Researcher: A histidine on a loop stands beside a stretch of strands in our target, a SnoaL-like domain-containing protein.

The target sequence is: MSPDASITVACEQLIRRFALHNDRHEHDALAALFTADGVFARPSAPDTPVHGREAIREAFRARAPRSTCHLMLNTLVSVHSDTLAHAHSYVVLYSAPQATTPPPWTAQAPALIGTFDDVLVRQDEHWLFKQRLGALLVRVEAH

The starting design, a helical minibinder of 73 residues, is: MDELLRQLEALLAERDGVLKQIQALEDALDANRGQPDSPESRRNRRAVRRLRRRLRAITAAISAVLEAWDKRP

Predicted structure:
């Protein structure tokens, strides 16, 4: 596997882990995916970035819990060096008030489609989000 | 290619700086939430609006550089 292909796989895995930790409400693991000075902006609030790993952890922890399913799709990674990459991806979010019964749960409309603009850096042999900036693209309303 | 990487790095650094400035202003606004109509609070809200516009412009510029990167031979 070429060095760029290995970096691409690592970056795609990082993006998938973000979705997984987010859906599982694993806020410490989610924050650990960012550099200490990393920046996150939710797709629904692109103009209100959260700066710093600890602030990101607290921002996610402070949210009322919901049942969520984040699908990271159409990820395009651009490798710029052995320590710097950029990714653009779509996110599809189905969500509902937190379910009290086992899956499957029923999603509440609208489903949301957003994008992420990611700056990814390698620190100590691990790829981390330096910036993960969301934007909202589509609301999929109930008919 | 070296020029595209230099452009990208400069834009990413500029965006990081704008994000830090927004955070600092938002912290100041929160600290002064008891005086929302003060000249300082009004000034800071105007600055945040300007910086958010700049943030969008920088993000669009990054997208353009990435498109150019993807088209290189």
């Amino acid at each position: 596997m070429s060095p760029d292909a290995s970096i691409t796989v690592a970056c795609e895995q990082l993006i998938r882990r973000f979705a997984l930790h987010n859906d599982r409400h694993e806020h410490d693991a989610l924050a650990a995916l960012f550099t200490a000075d990393g920046v996150f902006a939710r797709p629904s609030a692109p103009d209100t970035p959260v700066h710093g790993r600890e602030a990101i952890r607290e921002a996610f922890r402070a949210r009322a819990p919901r049942s969520t399913c984040h699908l990271m799709l159409n990820t395009l990674v651009s490798v710029h060096s052995d320590t710097l990459a950029h990714a653009h991806s779509y996110v599809v979010l189905y969500s509902a008030p937190q379910a009290t019964t086992p899956p499957p749960w029923t999603a509440q409309a609208p489903a949301l489609i957003g994008t992420f603009d990611d700056v990814l850096v390698r620190q100590d042999e691990h790829w981390l989000f330096k910036q993960r900036l969301g934007a909202l693209l589509v609301r999929v309303e109930a008919h | 290619m070296d020029e595209l990487l230099r452009q990208l790095e400069a834009l990413l650094a500029e965006r990081d700086g704008v994000l830090k400035q927004i955070q600092a202003l938002e912290d100041a606004l929160d600290a002064n939430r008891g005086q929302p109509d003060s000249p300082e609070s009004r000034r800071n809200r105007r600055a945040v609006r300007r910086l958010r516009r700049r943030l969008r412009a920088i993000t669009a510029a990054i997208s353009a550089v990435l498109e150019a990167w993807d088209k290189r031979p």

Modeller: All the structures and outcomes here are model predictions, untested by experiment. Each trial is compared with the parent sequence, meaning the best design up to that point.

Researcher: Suppose we change the binder's aspartate 16 to arginine. What happens to binding?

Modeller: It is predicted to weaken. Position 16 lies on the first helix, but neither version has a reliable placement on the target, so contacts cannot explain the drop.

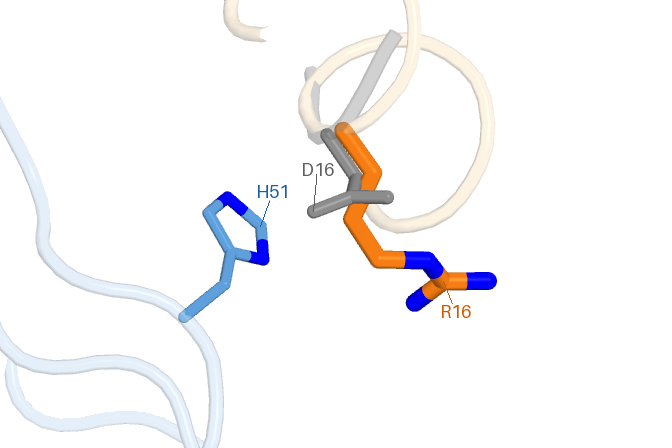
Aspartate 16 to arginine near target His51, with the old side chain gray, the new one orange and target residues blue. The close-ups each come from a single predicted structure, whose polar contacts are dashed; the text goes by what most predictions agree on, which may be fewer bonds.

Researcher: Weaker or stronger: leucine 12 to isoleucine, threonine 59 to tyrosine and arginine 72 to methionine?

Modeller: Weaker, by prediction. These sit on the first helix, the second helix and the tail respectively, and the binder's placement stays uncertain.

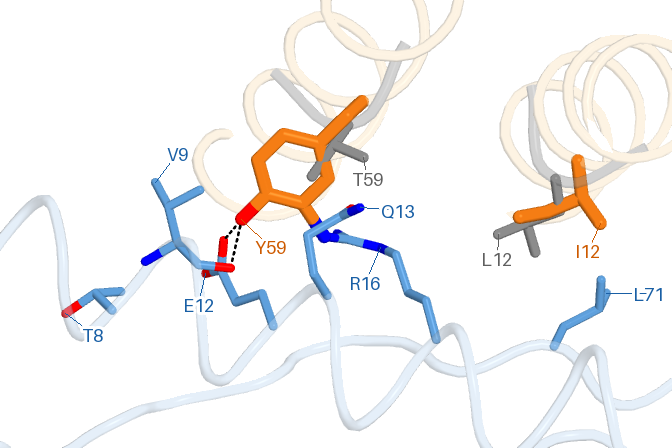
Leucine 12 to isoleucine and threonine 59 to tyrosine, with target Val9, Glu12, Gln13 and Arg16.

Researcher: Verdict on leucine 8 to threonine, threonine 59 to asparagine and leucine 66 to phenylalanine?

Modeller: Detrimental in the model. Both helices change, yet there is still no dependable interface to interpret.

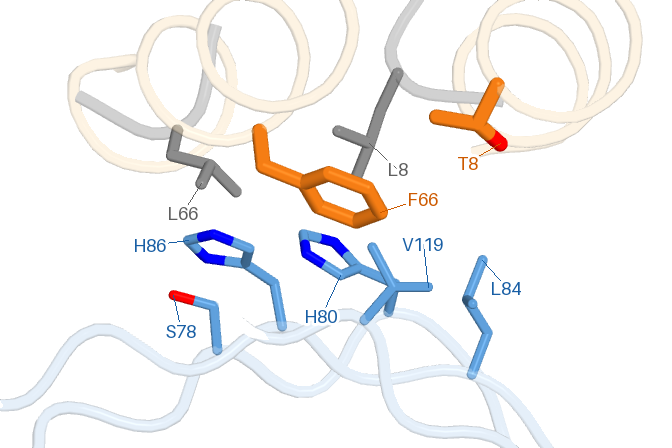
Leucine 66 to phenylalanine and leucine 8 to threonine, with target His80, Leu84, His86 and Val119.

Researcher: With arginine 15 to valine, aspartate 16 to proline and arginine 56 to lysine, is binding tightened or loosened?

Modeller: Loosened, the prediction suggests. Proline may disturb the first helix, though no trustworthy contacts support that inference. The starting design remains the parent sequence.

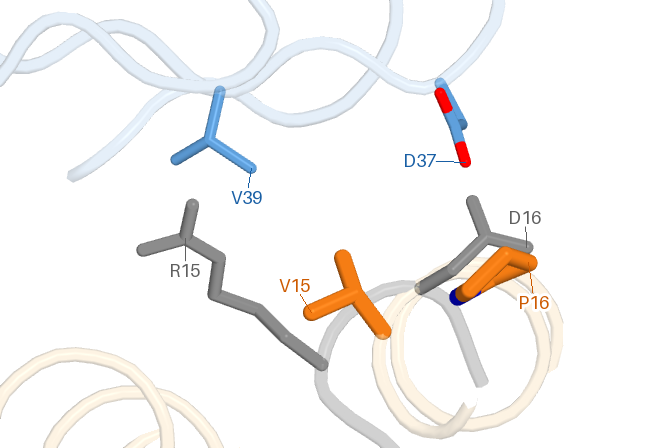
Arginine 15 to valine and aspartate 16 to proline, with target Asp37 and Val39.

Researcher: Suppose we introduce leucine 12 to phenylalanine, tryptophan 69 to methionine and lysine 71 to arginine. What happens?

Modeller: Predicted binding improves greatly, and the binder now takes a definite position. Its Phe12 rests against target Val119 and Lys130. On the second helix, Met69 lies against target His80 and Leu84, while Arg71 makes no lasting contact.

Plausibly the aromatic ring covers valine and lysine's hydrocarbon stem better than leucine does, and flexible methionine fits where tryptophan is too bulky. The substitutions come together, so none earns individual credit. All three carry forward as the parent sequence.

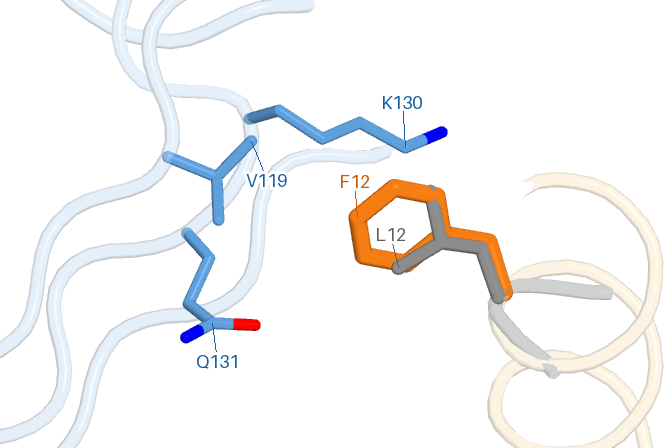
Leucine 12 to phenylalanine, with target Val119, Lys130 and Gln131.

Researcher: Weaker or stronger: aspartate 16 to arginine on this parent sequence?

Modeller: Far weaker, as modelled. Binder Asp16 sits against target His51 and hydrogen-bonds to it, despite the nearby negative charge of target Asp37. Arginine might seem a natural partner for that charge, but the binder loses its defined placement. The fit to the histidine may matter more.

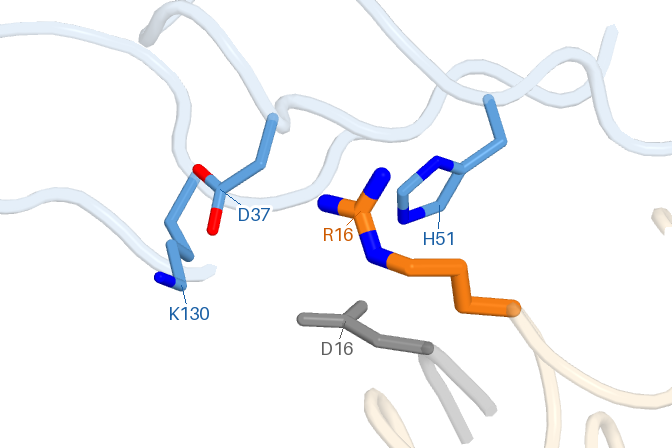
Aspartate 16 to arginine, with target Asp37, His51 and Lys130.

Researcher: Verdict on aspartate 16 to serine, leucine 19 to tyrosine and methionine 69 to leucine?

Modeller: Predicted to be highly detrimental. In the parent sequence, Leu19 on the first helix nestles against target Val39 and His51. This trial alters that residue along with the binder's Asp16 and Met69, and no convincing complex remains. The blame cannot be divided.

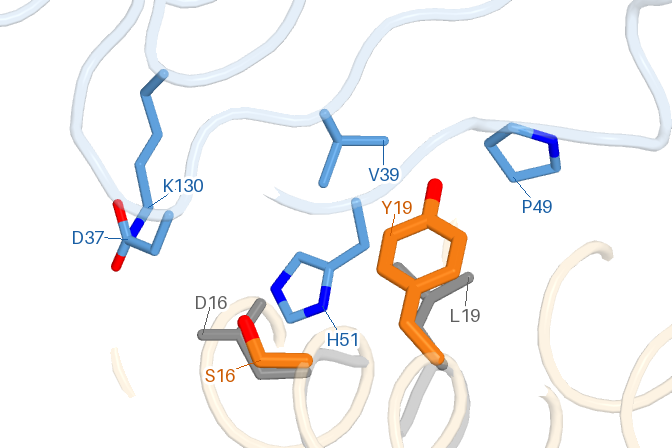
Leucine 19 to tyrosine and aspartate 16 to serine, with target Asp37, Val39 and His51.

Researcher: With arginine 56 to histidine, is binding tightened or loosened?

Modeller: Seemingly neither, in the model. Arg56, on the binder's second helix, only grazes target Asp47, whereas histidine hydrogen-bonds to it and leans on target Pro49. The binder shifts, gaining contacts through Arg15, Leu55 and Thr59, but its Asp16 leaves target His51 and its Leu19 leaves target Val39. Gains and losses may cancel, and the substitution is not kept.

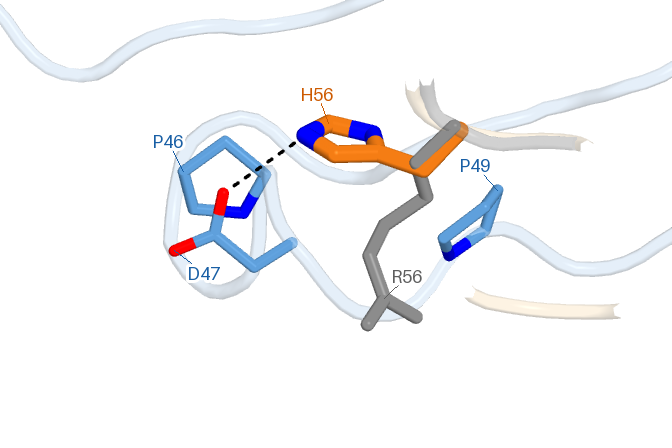
Arginine 56 to histidine, with target Pro46, Asp47 and Pro49.

Researcher: Suppose we change aspartate 16 to tyrosine. What follows?

Modeller: Binding is expected to weaken sharply. Aspartate's hydrogen bond and close fit to target His51 give way to an uncertain arrangement. Like arginine, tyrosine may be unable to reproduce that short acidic side chain's interaction.

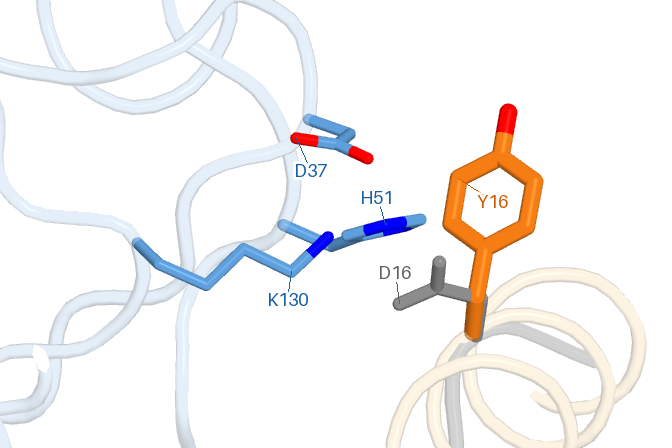
Aspartate 16 to tyrosine, with target Asp37, His51 and Lys130.

Researcher: Weaker or stronger: phenylalanine 12 to tyrosine, arginine 52 to alanine and arginine 56 to glutamate?

Modeller: Much weaker, by prediction, with no reliable docking. Tyrosine adds a hydroxyl to the ring that meets target Val119. On the second helix, alanine cannot make binder Arg52's hydrogen bond to the backbone of target Asp47, and glutamate could repel that same aspartate. Any of these may contribute.

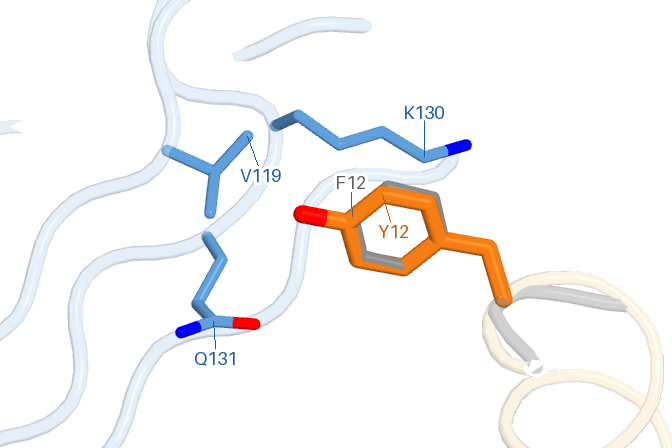
Phenylalanine 12 to tyrosine, with target Val119, Lys130 and Gln131.

Researcher: Verdict on phenylalanine 12 to arginine, serine 63 to glutamate and leucine 66 to glycine?

Modeller: Severely detrimental in the model, leaving the interface undefined. Binder Leu66, on the second helix, normally presses against target His86 and Val119; glycine removes that side chain and tends to destabilize helices. Arginine puts charge where Phe12 offers a nonpolar ring, and glutamate adds an acid where binder Ser63 brushes target Asp117. Their effects cannot be separated.

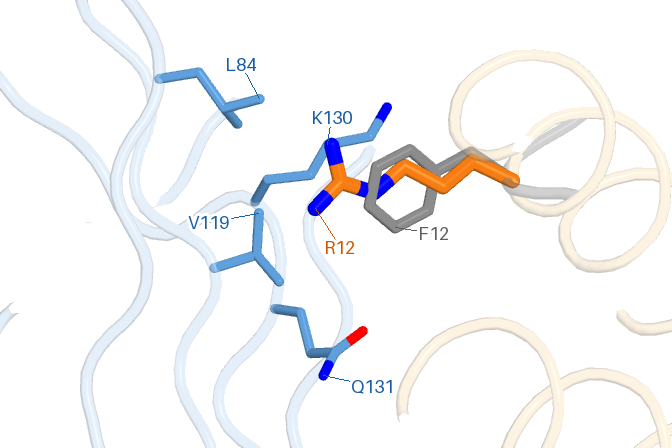
Phenylalanine 12 to arginine, with target Leu84, Val119 and Lys130.

Researcher: With aspartate 16 to serine alone, is binding tightened or loosened?

Modeller: Greatly loosened, going by the prediction. Serine keeps a hydrogen bond to target His51 and removes the like charge beside target Asp37, while binder Arg15 gains contact with target Gln131. Serine does lose the packing against the histidine, but the contacts hardly explain so large a drop. Alongside arginine and tyrosine, it suggests that aspartate's particular shape and charge matter.

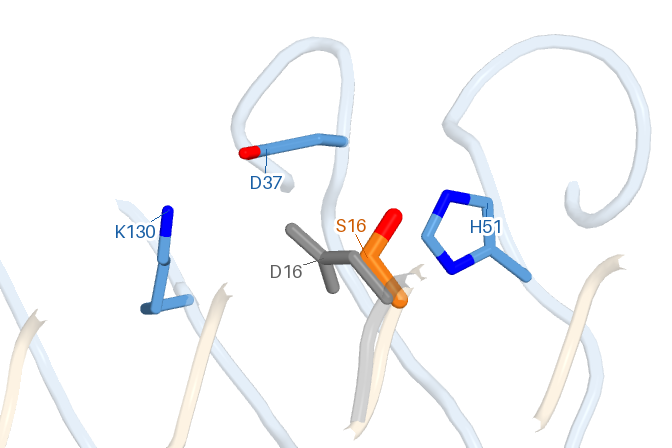
Aspartate 16 to serine, with target Asp37, His51 and Lys130.

Researcher: Suppose the substitution is leucine 19 to lysine. What happens?

Modeller: Computed binding falls steeply. Leucine covers target Val39 and His51, whereas the lysine variant finds no clear position. That patch probably prefers a compact nonpolar side chain to a charged one, which is costly to shield from water.

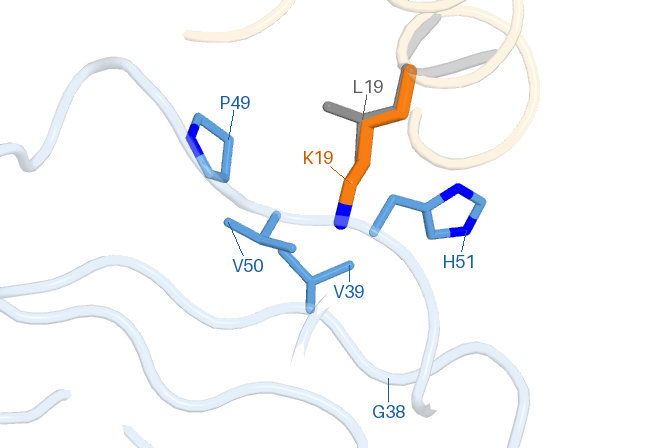
Leucine 19 to lysine, with target Val39, Pro49 and His51.

Researcher: Weaker or stronger: arginine 56 to histidine, leucine 66 to alanine and methionine 69 to glutamine?

Modeller: Far weaker, as predicted, and the placement becomes uncertain. The histidine is neutral alone, so suspicion falls on the other two. Alanine has less reach toward target His86 and Val119, and glutamine offers a polar amide where methionine meets target His80 and Leu84.

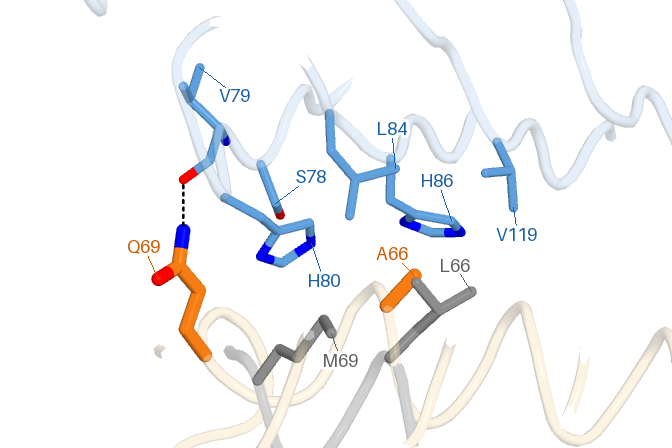
Leucine 66 to alanine and methionine 69 to glutamine, with target His80, Leu84, His86 and Val119.

Researcher: Verdict on leucine 66 to tryptophan?

Modeller: Strongly detrimental to predicted binding. Leucine's fit against target His86 and Val119 is replaced by no dependable arrangement. Tryptophan is probably too large. Glycine and alanine may be too small, although both appear only alongside other substitutions.

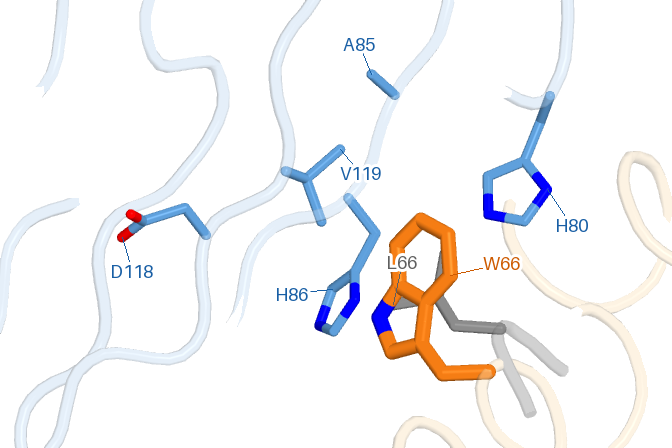
Leucine 66 to tryptophan, with target His80, His86 and Val119.

Researcher: With serine 63 to lysine, is binding tightened or loosened?

Modeller: Tightened, by the look of the prediction. Both side chains, on the second helix, only skim target Asp117, so contacts do not explain the gain. Lysine may attract that acid at a distance or favor the helix more than serine does. The substitution is kept.

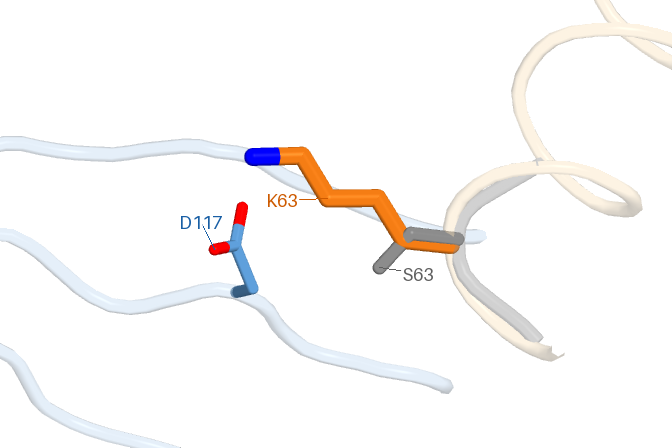
Serine 63 to lysine, with target Asp117.

Researcher: Which design ranks best overall?

Modeller: The one combining leucine 12 to phenylalanine, serine 63 to lysine, tryptophan 69 to methionine and lysine 71 to arginine. It is predicted to bind far better than the start, with a confidently modelled interface.

Its sequence is: MDELLRQLEALFAERDGVLKQIQALEDALDANRGQPDSPESRRNRRAVRRLRRRLRAITAAIKAVLEAMDRRP

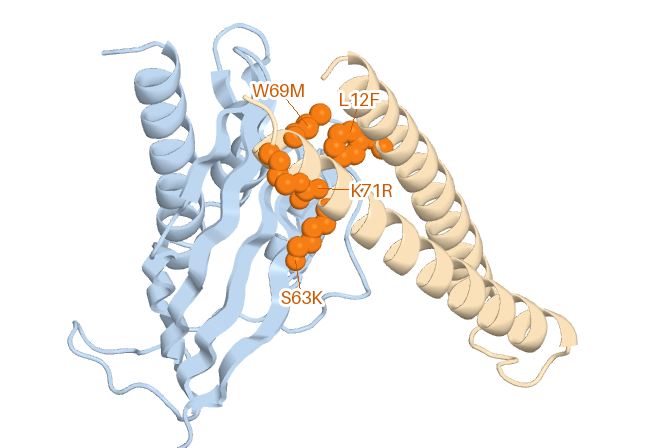
The whole complex, with the target pale blue, the binder pale orange and side chains differing from the start as orange spheres.

Researcher: What does this target want from a binder?

Modeller: The predictions favor well-sized nonpolar side chains over the target's strands: binder Phe12 on target Val119 and Lys130, Leu66 on target His86, and Met69 on target His80 and Leu84. Around target His51, they favor the binder's short, acidic Asp16 and its nonpolar Leu19, which also covers target Val39, with binder Lys20 alongside.

Other modelled contacts are less well explored. Binder Arg15 hydrogen-bonds to target Gln131, Arg52 to the backbone of target Asp47, and Asp70 to target Ser78 and His86, while binder Leu55 rests on target Pro49. Lysine is preferred to serine at binder position 63.

The predictions argue against replacing the binder's Asp16 merely to relieve a like charge, putting lysine at 19 or putting tryptophan at 66. More tentatively, since the evidence comes from combined substitutions, they disfavor polar groups at 12 and 69 and very small side chains at 66.